# A nanobody interface with a dinitrogenase iron-molybdenum cofactor biosynthesis domain

Target sequence: MKIAVASQNRKEITGHTGMCRKFWIYSIENDAIARKDMLSLTKDQSFHETSPLEPSPLDDVQVLIAGGMGTGLARRLQQKNIQALITKEMGPDQAVEDFLSGKLKTEALEPHEHGNEHHHRD

Starting nanobody sequence: EVKLVESGGGLVQPGGSLRLSCAASGFIFSLYVAGWYRQTPGKQRDLVADITPGSVTNYGDSVKGRFTISRDNTKNTVYLQMNSLKPEDTAVYYCAAREVASEEYGYWGQGTQVTVSS

Computed backbone of the complex, before any changes:
Amino acid sequence: MKIAVASQNRKEITGHTGMCRKFWIYSIENDAIARKDMLSLTKDQSFHETSPLEPSPLDDVQVLIAGGMGTGLARRLQQKNIQALITKEMGPDQAVEDFLSGKLKTEALEPHEHGNEHHHRD
Amino acid sequence: EVKLVESGGGLVQPGGSLRLSCAASGFIFSLYVAGWYRQTPGKQRDLVADITPGSVTNYGDSVKGRFTISRDNTKNTVYLQMNSLKPEDTAVYYCAAREVASEEYGYWGQGTQVTVSS
């Protein structure tokens, strides 16, 4: 299992995933982090610069964690069977450990209705 | 399409054992919090056990020490080993899954009946 964390500055989780080109890739073996590698996308490979149909170096991950993501990108990842998680956690290592323990606090992606066609979150 | 299919329910005497299985299609269990819930008529579903992507387990107080949740990632299947069964364990048992971040379970099986009676 592989988990990607958007981290443009390589230290903290990035809030704008579409423009992000730096991702920590965590390889999970025996229910734990076995390896951590940096994936650097070229400018042409960023989500902003590619279409949903184009192959991506991120296509082999099962989970992507970021500080923020547009709904179009979240849908694109879901169509590729990649679980998109948005978190206020700032540390990439901590976010992955919290995901594995089921304690990662994220914003809910489930729609919340106000009677008018707009989205909201808890 | 996501499906959860439970099996292994049945009639058993007090003190007996059963093993429930939940096979998933359309998603990978190891990426979700997977769990077993049980329900008696007229009551809410109660947590029996759950397991995280990192295999951290949690049990309801009434089953702790008697039931064991486990996961086989190669079969995309979650199990509940139920030992030392008691009449109060009689219920419909549901397999469920939720995203790690969600407090609500988005995926449920149809349930399997477990009856503990002499």

The target was a dinitrogenase iron-molybdenum cofactor biosynthesis domain-containing protein from Pseudomonadota. Its site comprised helical residues Phe99, Leu100 and Ser101, strand residues Met1, Val63, Gln83 and Leu85, and loop residues including Asp31, Gln62, Gly102, Leu104 and Thr106. The nanobody's CDR1 lay against Met1, Gln62 and Gln83, its CDR2 met the helix and Asp31, and its CDR3 reached Phe99, Gly102 and Thr106.

All structures and binding effects were computed, and experiments might show otherwise. Numbering is sequential along each chain and follows no antibody scheme. Each nanobody mutant was compared with the parent sequence, meaning the best design up to that point.

## CDR1 and the contacts at target Asp31 and Gln83

The first mutant combined L31I with S55K, and predicted affinity rose. Like the leucine, Ile31 touched target Met1 and Gln62 and hydrogen-bonded to Gln83 through its backbone, but its differently branched side chain also rested against Val63 and Gln83. Lys55 replaced the serine's hydrogen bond to target Asp31 with a salt bridge, while framework Arg71 lost its own bridge to that residue. Binder Ile28 and Glu99 gained contacts with target Gln62 and Gln83, respectively. Closer packing, charge pairing or both may have helped, and both substitutions were carried forward.

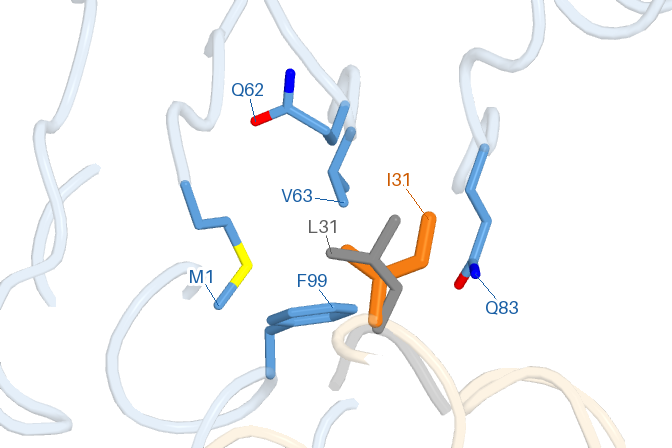
L31I, with the old side chain in gray, the new one in orange, and target Met1, Gln62, Val63, Gln83 and Phe99 in blue. These views use one predicted model apiece and draw its polar contacts as dashes; a bond that most other predictions lack is treated as absent in the text.

I28N with E99Y produced a large predicted loss. The original residues had made the newly gained contacts with target Gln62 and Gln83, and the mutant could not be placed reliably. Asparagine may have offered too little nonpolar surface, or tyrosine too much bulk. The parent sequence was kept.

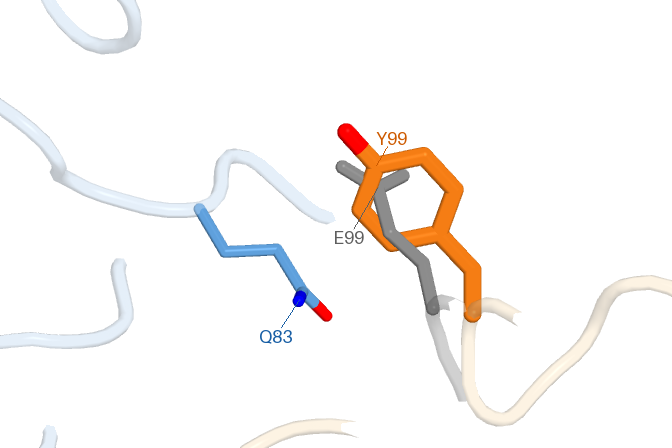
E99Y beside target Gln83.

## CDR2, CDR3 and the surface around the target helix

Predicted affinity fell sharply with G54H and A101T, and neither was retained. Gly54 had formed a hydrogen bond between its own backbone and that of target Leu100, while Ala101 had lain against target Thr106. No dependable bound structure emerged, but both substitutions added bulk where the chains probably approached closely.

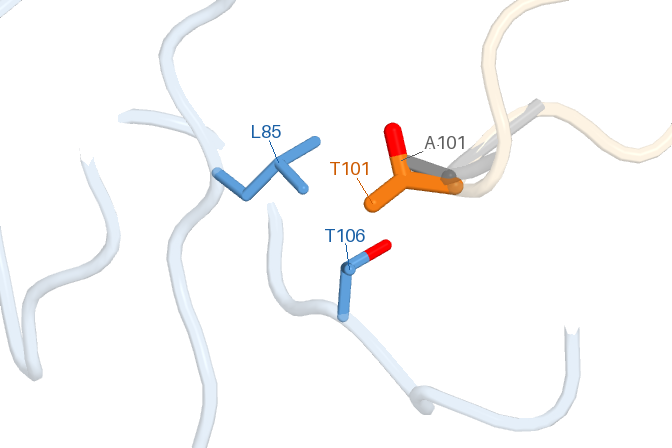
A101T laid onto the parent's pose, with target Leu85 and Thr106.

For I31E with V100A, the predicted effect was strongly negative. Glutamate put a charge where Ile31 had met target Met1 and Val63, and alanine shortened the side chain that had covered target Phe99 and Gly102. Either could have weakened hydrophobic packing, although the mutant's position was too uncertain to tell.

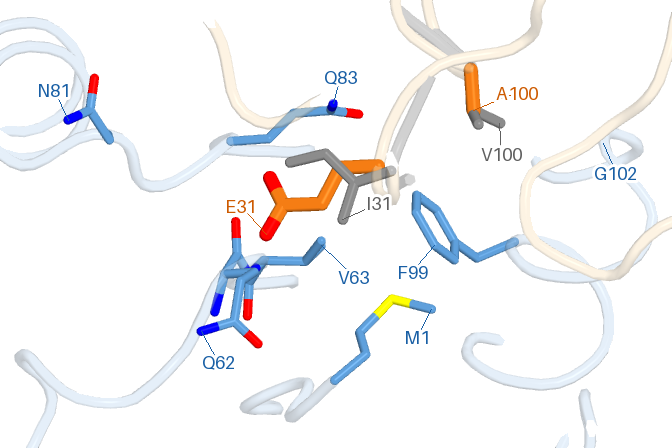
I31E and V100A overlaid on the parent's pose, near target Met1, Val63, Gln83, Phe99 and Gly102.

Pairing Y32F with P53A brought a steep predicted loss. Tyr32 had only grazed target Gln83, whereas Pro53 had sat against target Phe99. Proline can both pack against an aromatic ring and stiffen a loop, so its removal was a plausible cause. Without a trustworthy model of the complex, a role for the tyrosine hydroxyl could not be excluded.

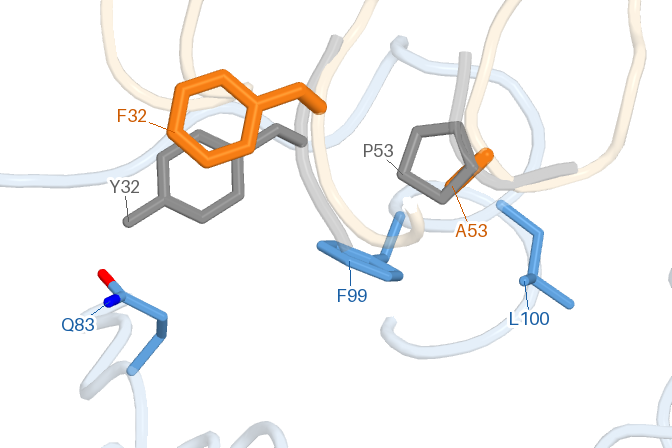
P53A and Y32F with target Gln83, Phe99 and Leu100.

The mutant carrying T52H and V100E fell far below the parent sequence in predicted affinity. Thr52 had hydrogen-bonded to the backbone of target Leu100 and touched target Ser101 and Gly102. Histidine may have been too large for that niche, and glutamate was probably a poor partner for target Phe99. The mutant's own contacts could not be established.

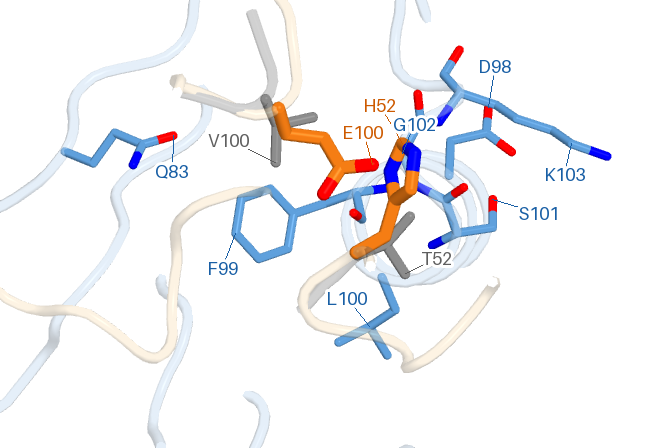
V100E and T52H superimposed on the parent's pose, with target Phe99, Leu100, Ser101 and Gly102.

V56S together with A101G gave a large predicted gain. Ser56 kept little of the valine's contact with target Ser101, while binder Gly101 exchanged alanine's packing against target Thr106 for a backbone hydrogen bond. Removing the methyl group may have let CDR3 settle closer, although neither substitution was tested alone. Binder Ile31 also lost its backbone hydrogen bond to target Gln83. This mutant became the parent sequence.

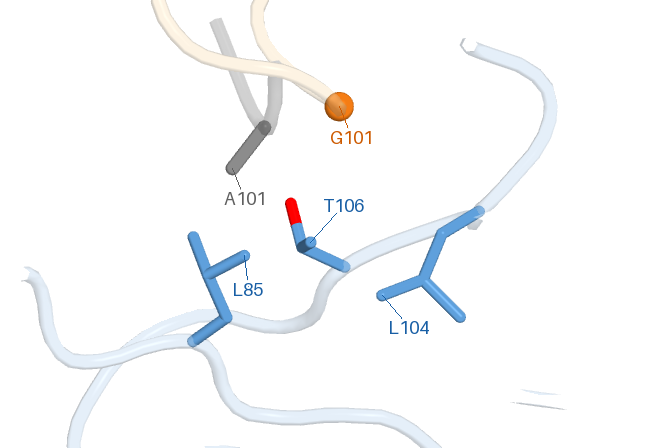
A101G near target Leu85, Leu104 and Thr106.

## CDR1 and the edge of CDR2

With I28N and I31Y, predicted affinity dropped greatly, leaving the parent sequence unchanged. Asn28 gave up the contact with target Gln62 and found no lasting replacement. Tyr31 touched target Met1 and Gln62 but missed Val63 and Gln83, which suggested that the ring could not sit where isoleucine had.

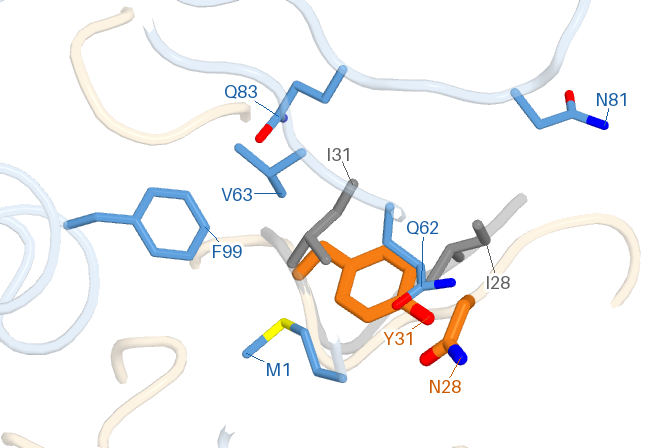
I31Y and I28N with target Met1, Gln62, Val63 and Gln83.

The predicted effect of S30G with S56V was positive, and both substitutions were adopted. Residue 30 only brushed target Met1 as either serine or glycine, whereas the restored Val56 again leaned on target Ser101. That recovered packing offered the simplest explanation, though glycine might also have eased the CDR1 conformation. The result hinted that the earlier predicted gain from V56S and A101G owed more to Gly101.

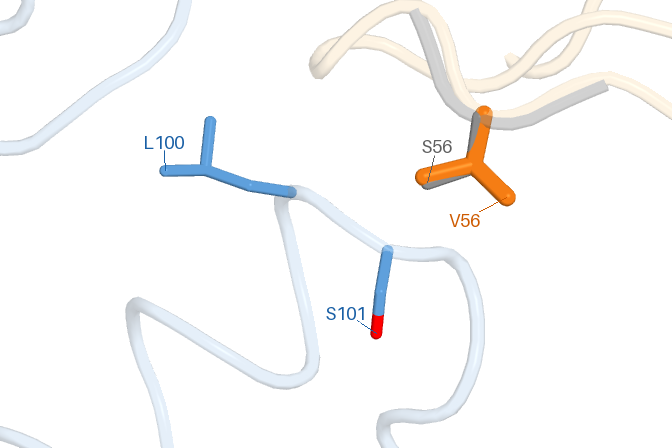
S56V beside target Leu100 and Ser101.

## Contacts across the three loops

I31D combined with V100G caused a large predicted loss. Ile31 had been seated against target Met1, Val63 and Gln83, and Val100 against target Phe99, Gly102 and Leu104. As with I31E and V100A, no convincing complex was obtained. Adding charge to one largely nonpolar patch and uncovering another could each have been costly.

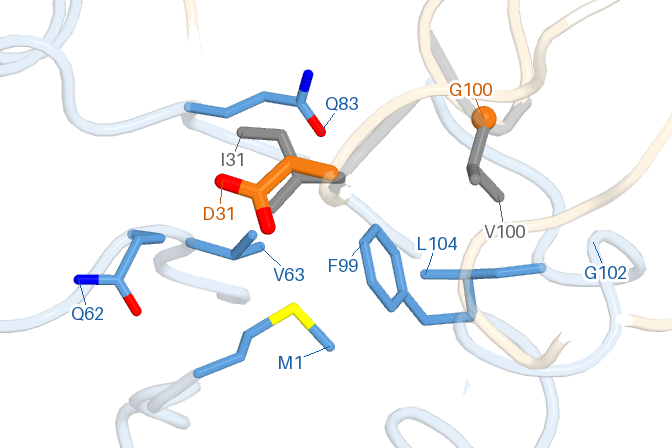
V100G and I31D laid onto the parent's pose, with target Met1, Val63, Gln83, Phe99, Gly102 and Leu104.

Predicted affinity fell steeply when K55Y accompanied G101Y. Tyrosine could not reproduce the lysine's salt bridge to target Asp31, and a ring at binder position 101 may have obstructed the backbone's approach to target Thr106. The mutant's binding geometry remained unresolved.

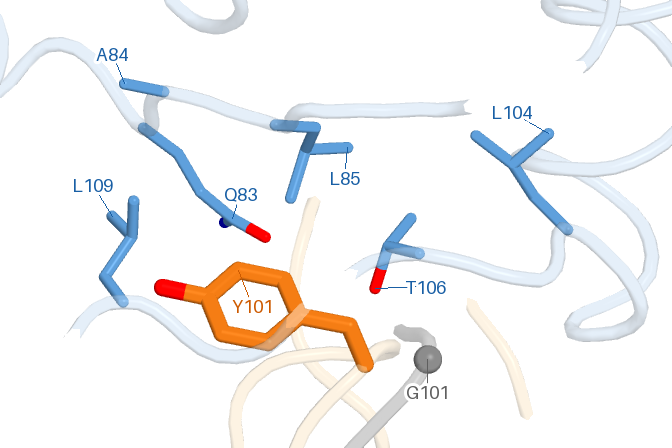
G101Y with target Gln83, Leu85, Leu104 and Thr106.

P53R and S102T together had a strongly negative predicted effect. Ser102 had scarcely reached target Thr106, so exchanging the compact proline on target Phe99 for a long, charged arginine seemed the likelier cause. There was no reliable structure to confirm this, but it agreed with the earlier mutant containing P53A.

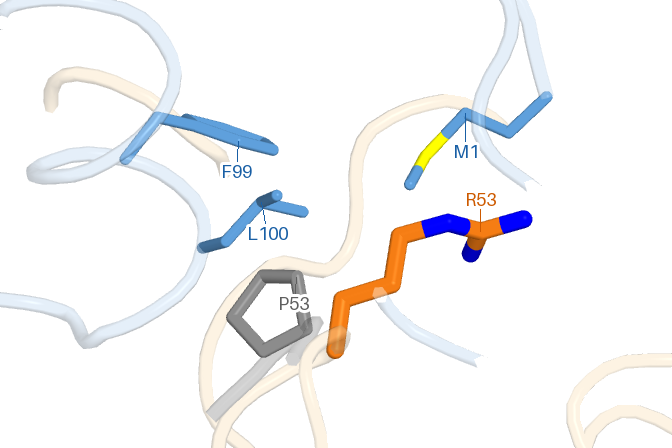
P53R overlaid on the parent's pose, with target Met1, Phe99 and Leu100.

A large predicted loss followed I31L with T52Y, and the mutant could not be positioned with confidence. Leucine had been accommodated beside target Met1 in the starting design, which cast more suspicion on Tyr52. Like histidine, it may have been too bulky to preserve the threonine's hydrogen bond to target Leu100.

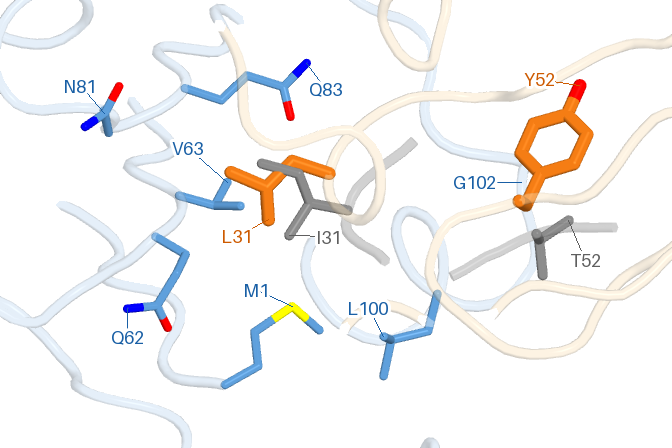
I31L and T52Y with target Met1, Val63, Gln83, Leu100 and Gly102.

I31M with K55R lowered predicted affinity, though less severely. Arg55 maintained the packing and salt bridge with target Asp31. Met31 kept target Val63 and gained Gln62 and a backbone hydrogen bond to Gln83, but no longer packed against Met1 or Gln83. The flexible methionine may have fitted less snugly than isoleucine, although a cost from arginine remained possible.

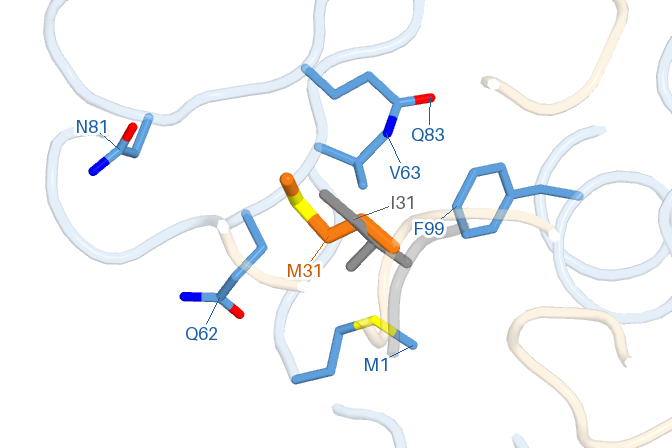
I31M among target Met1, Gln62, Val63 and Gln83.

Predicted affinity was essentially unchanged by I28Y with T52S, so the parent sequence stood. Tyr28 touched target Met1 as well as Gln62, and binder Ile31 picked up target Phe99. Ser52 lost contact with target Gly102 but preserved the hydrogen bond to Leu100, suggesting that a small hydroxyl-bearing side chain sufficed. Opposing effects of the two substitutions could also have cancelled.

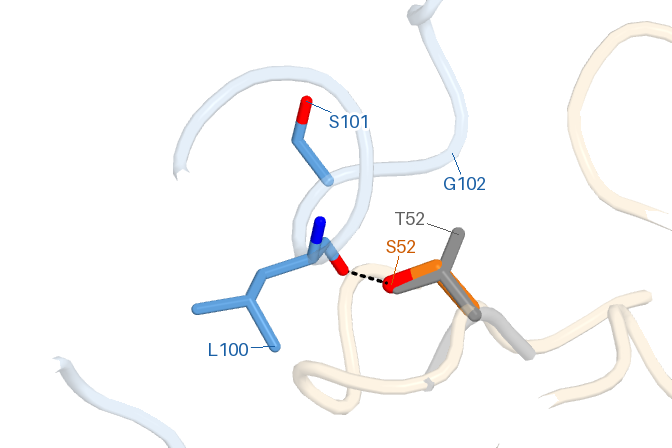
T52S beside target Leu100, Ser101 and Gly102.

Y32V with G54P led to a large predicted loss and was discarded. Tyr32 had made only marginal contact with target Gln83, but Gly54 had supplied the backbone hydrogen bond to target Leu100. Proline lacks an amide hydrogen and restricts backbone angles, so it may have disrupted that arrangement. No credible bound geometry was available to check this.

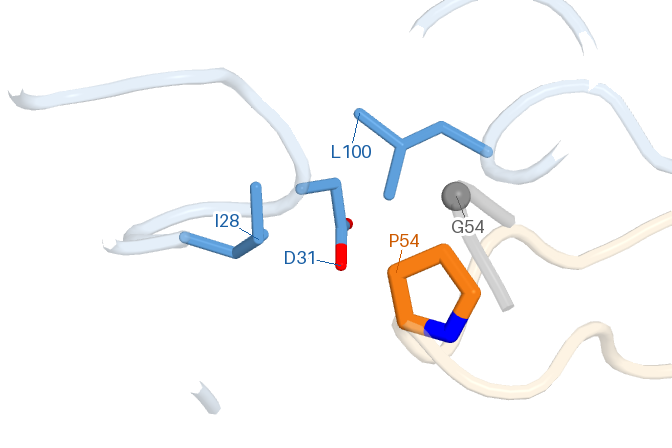
G54P with target Asp31 and Leu100.

## What the site favored

The best design came from the S30G and S56V mutant. It differed from the start by S30G, L31I, S55K and A101G, and its predicted affinity was much higher.

Final nanobody sequence: EVKLVESGGGLVQPGGSLRLSCAASGFIFGIYVAGWYRQTPGKQRDLVADITPGKVTNYGDSVKGRFTISRDNTKNTVYLQMNSLKPEDTAVYYCAAREVGSEEYGYWGQGTQVTVSS

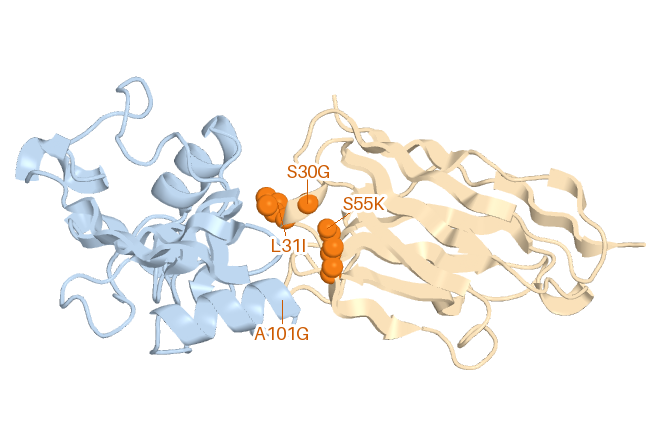
The whole final complex, with the target in pale blue, the binder in pale orange and the side chains that differ from the start as orange spheres.

Because substitutions came in pairs, preferences at single positions remained inferences. The predictions favored compact hydrophobic side chains on the binder: Ile31 against target Met1, Val63 and Gln83, Pro53 and Val100 around target Phe99, and Val56 on target Ser101. Position 28 appeared to accept isoleucine or tyrosine beside target Gln62. The favored polar contacts were a small hydroxyl-bearing residue at 52 and glycine at 54, both bonded to the backbone of target Leu100, lysine at 55 opposite target Asp31, and glycine at 101 bonded to target Thr106.

The predictions disfavored mutants with an acidic or aromatic residue at binder position 31, asparagine at 28, a smaller or charged residue at 100, a replacement for Pro53, or added bulk at 52, 54 or 101.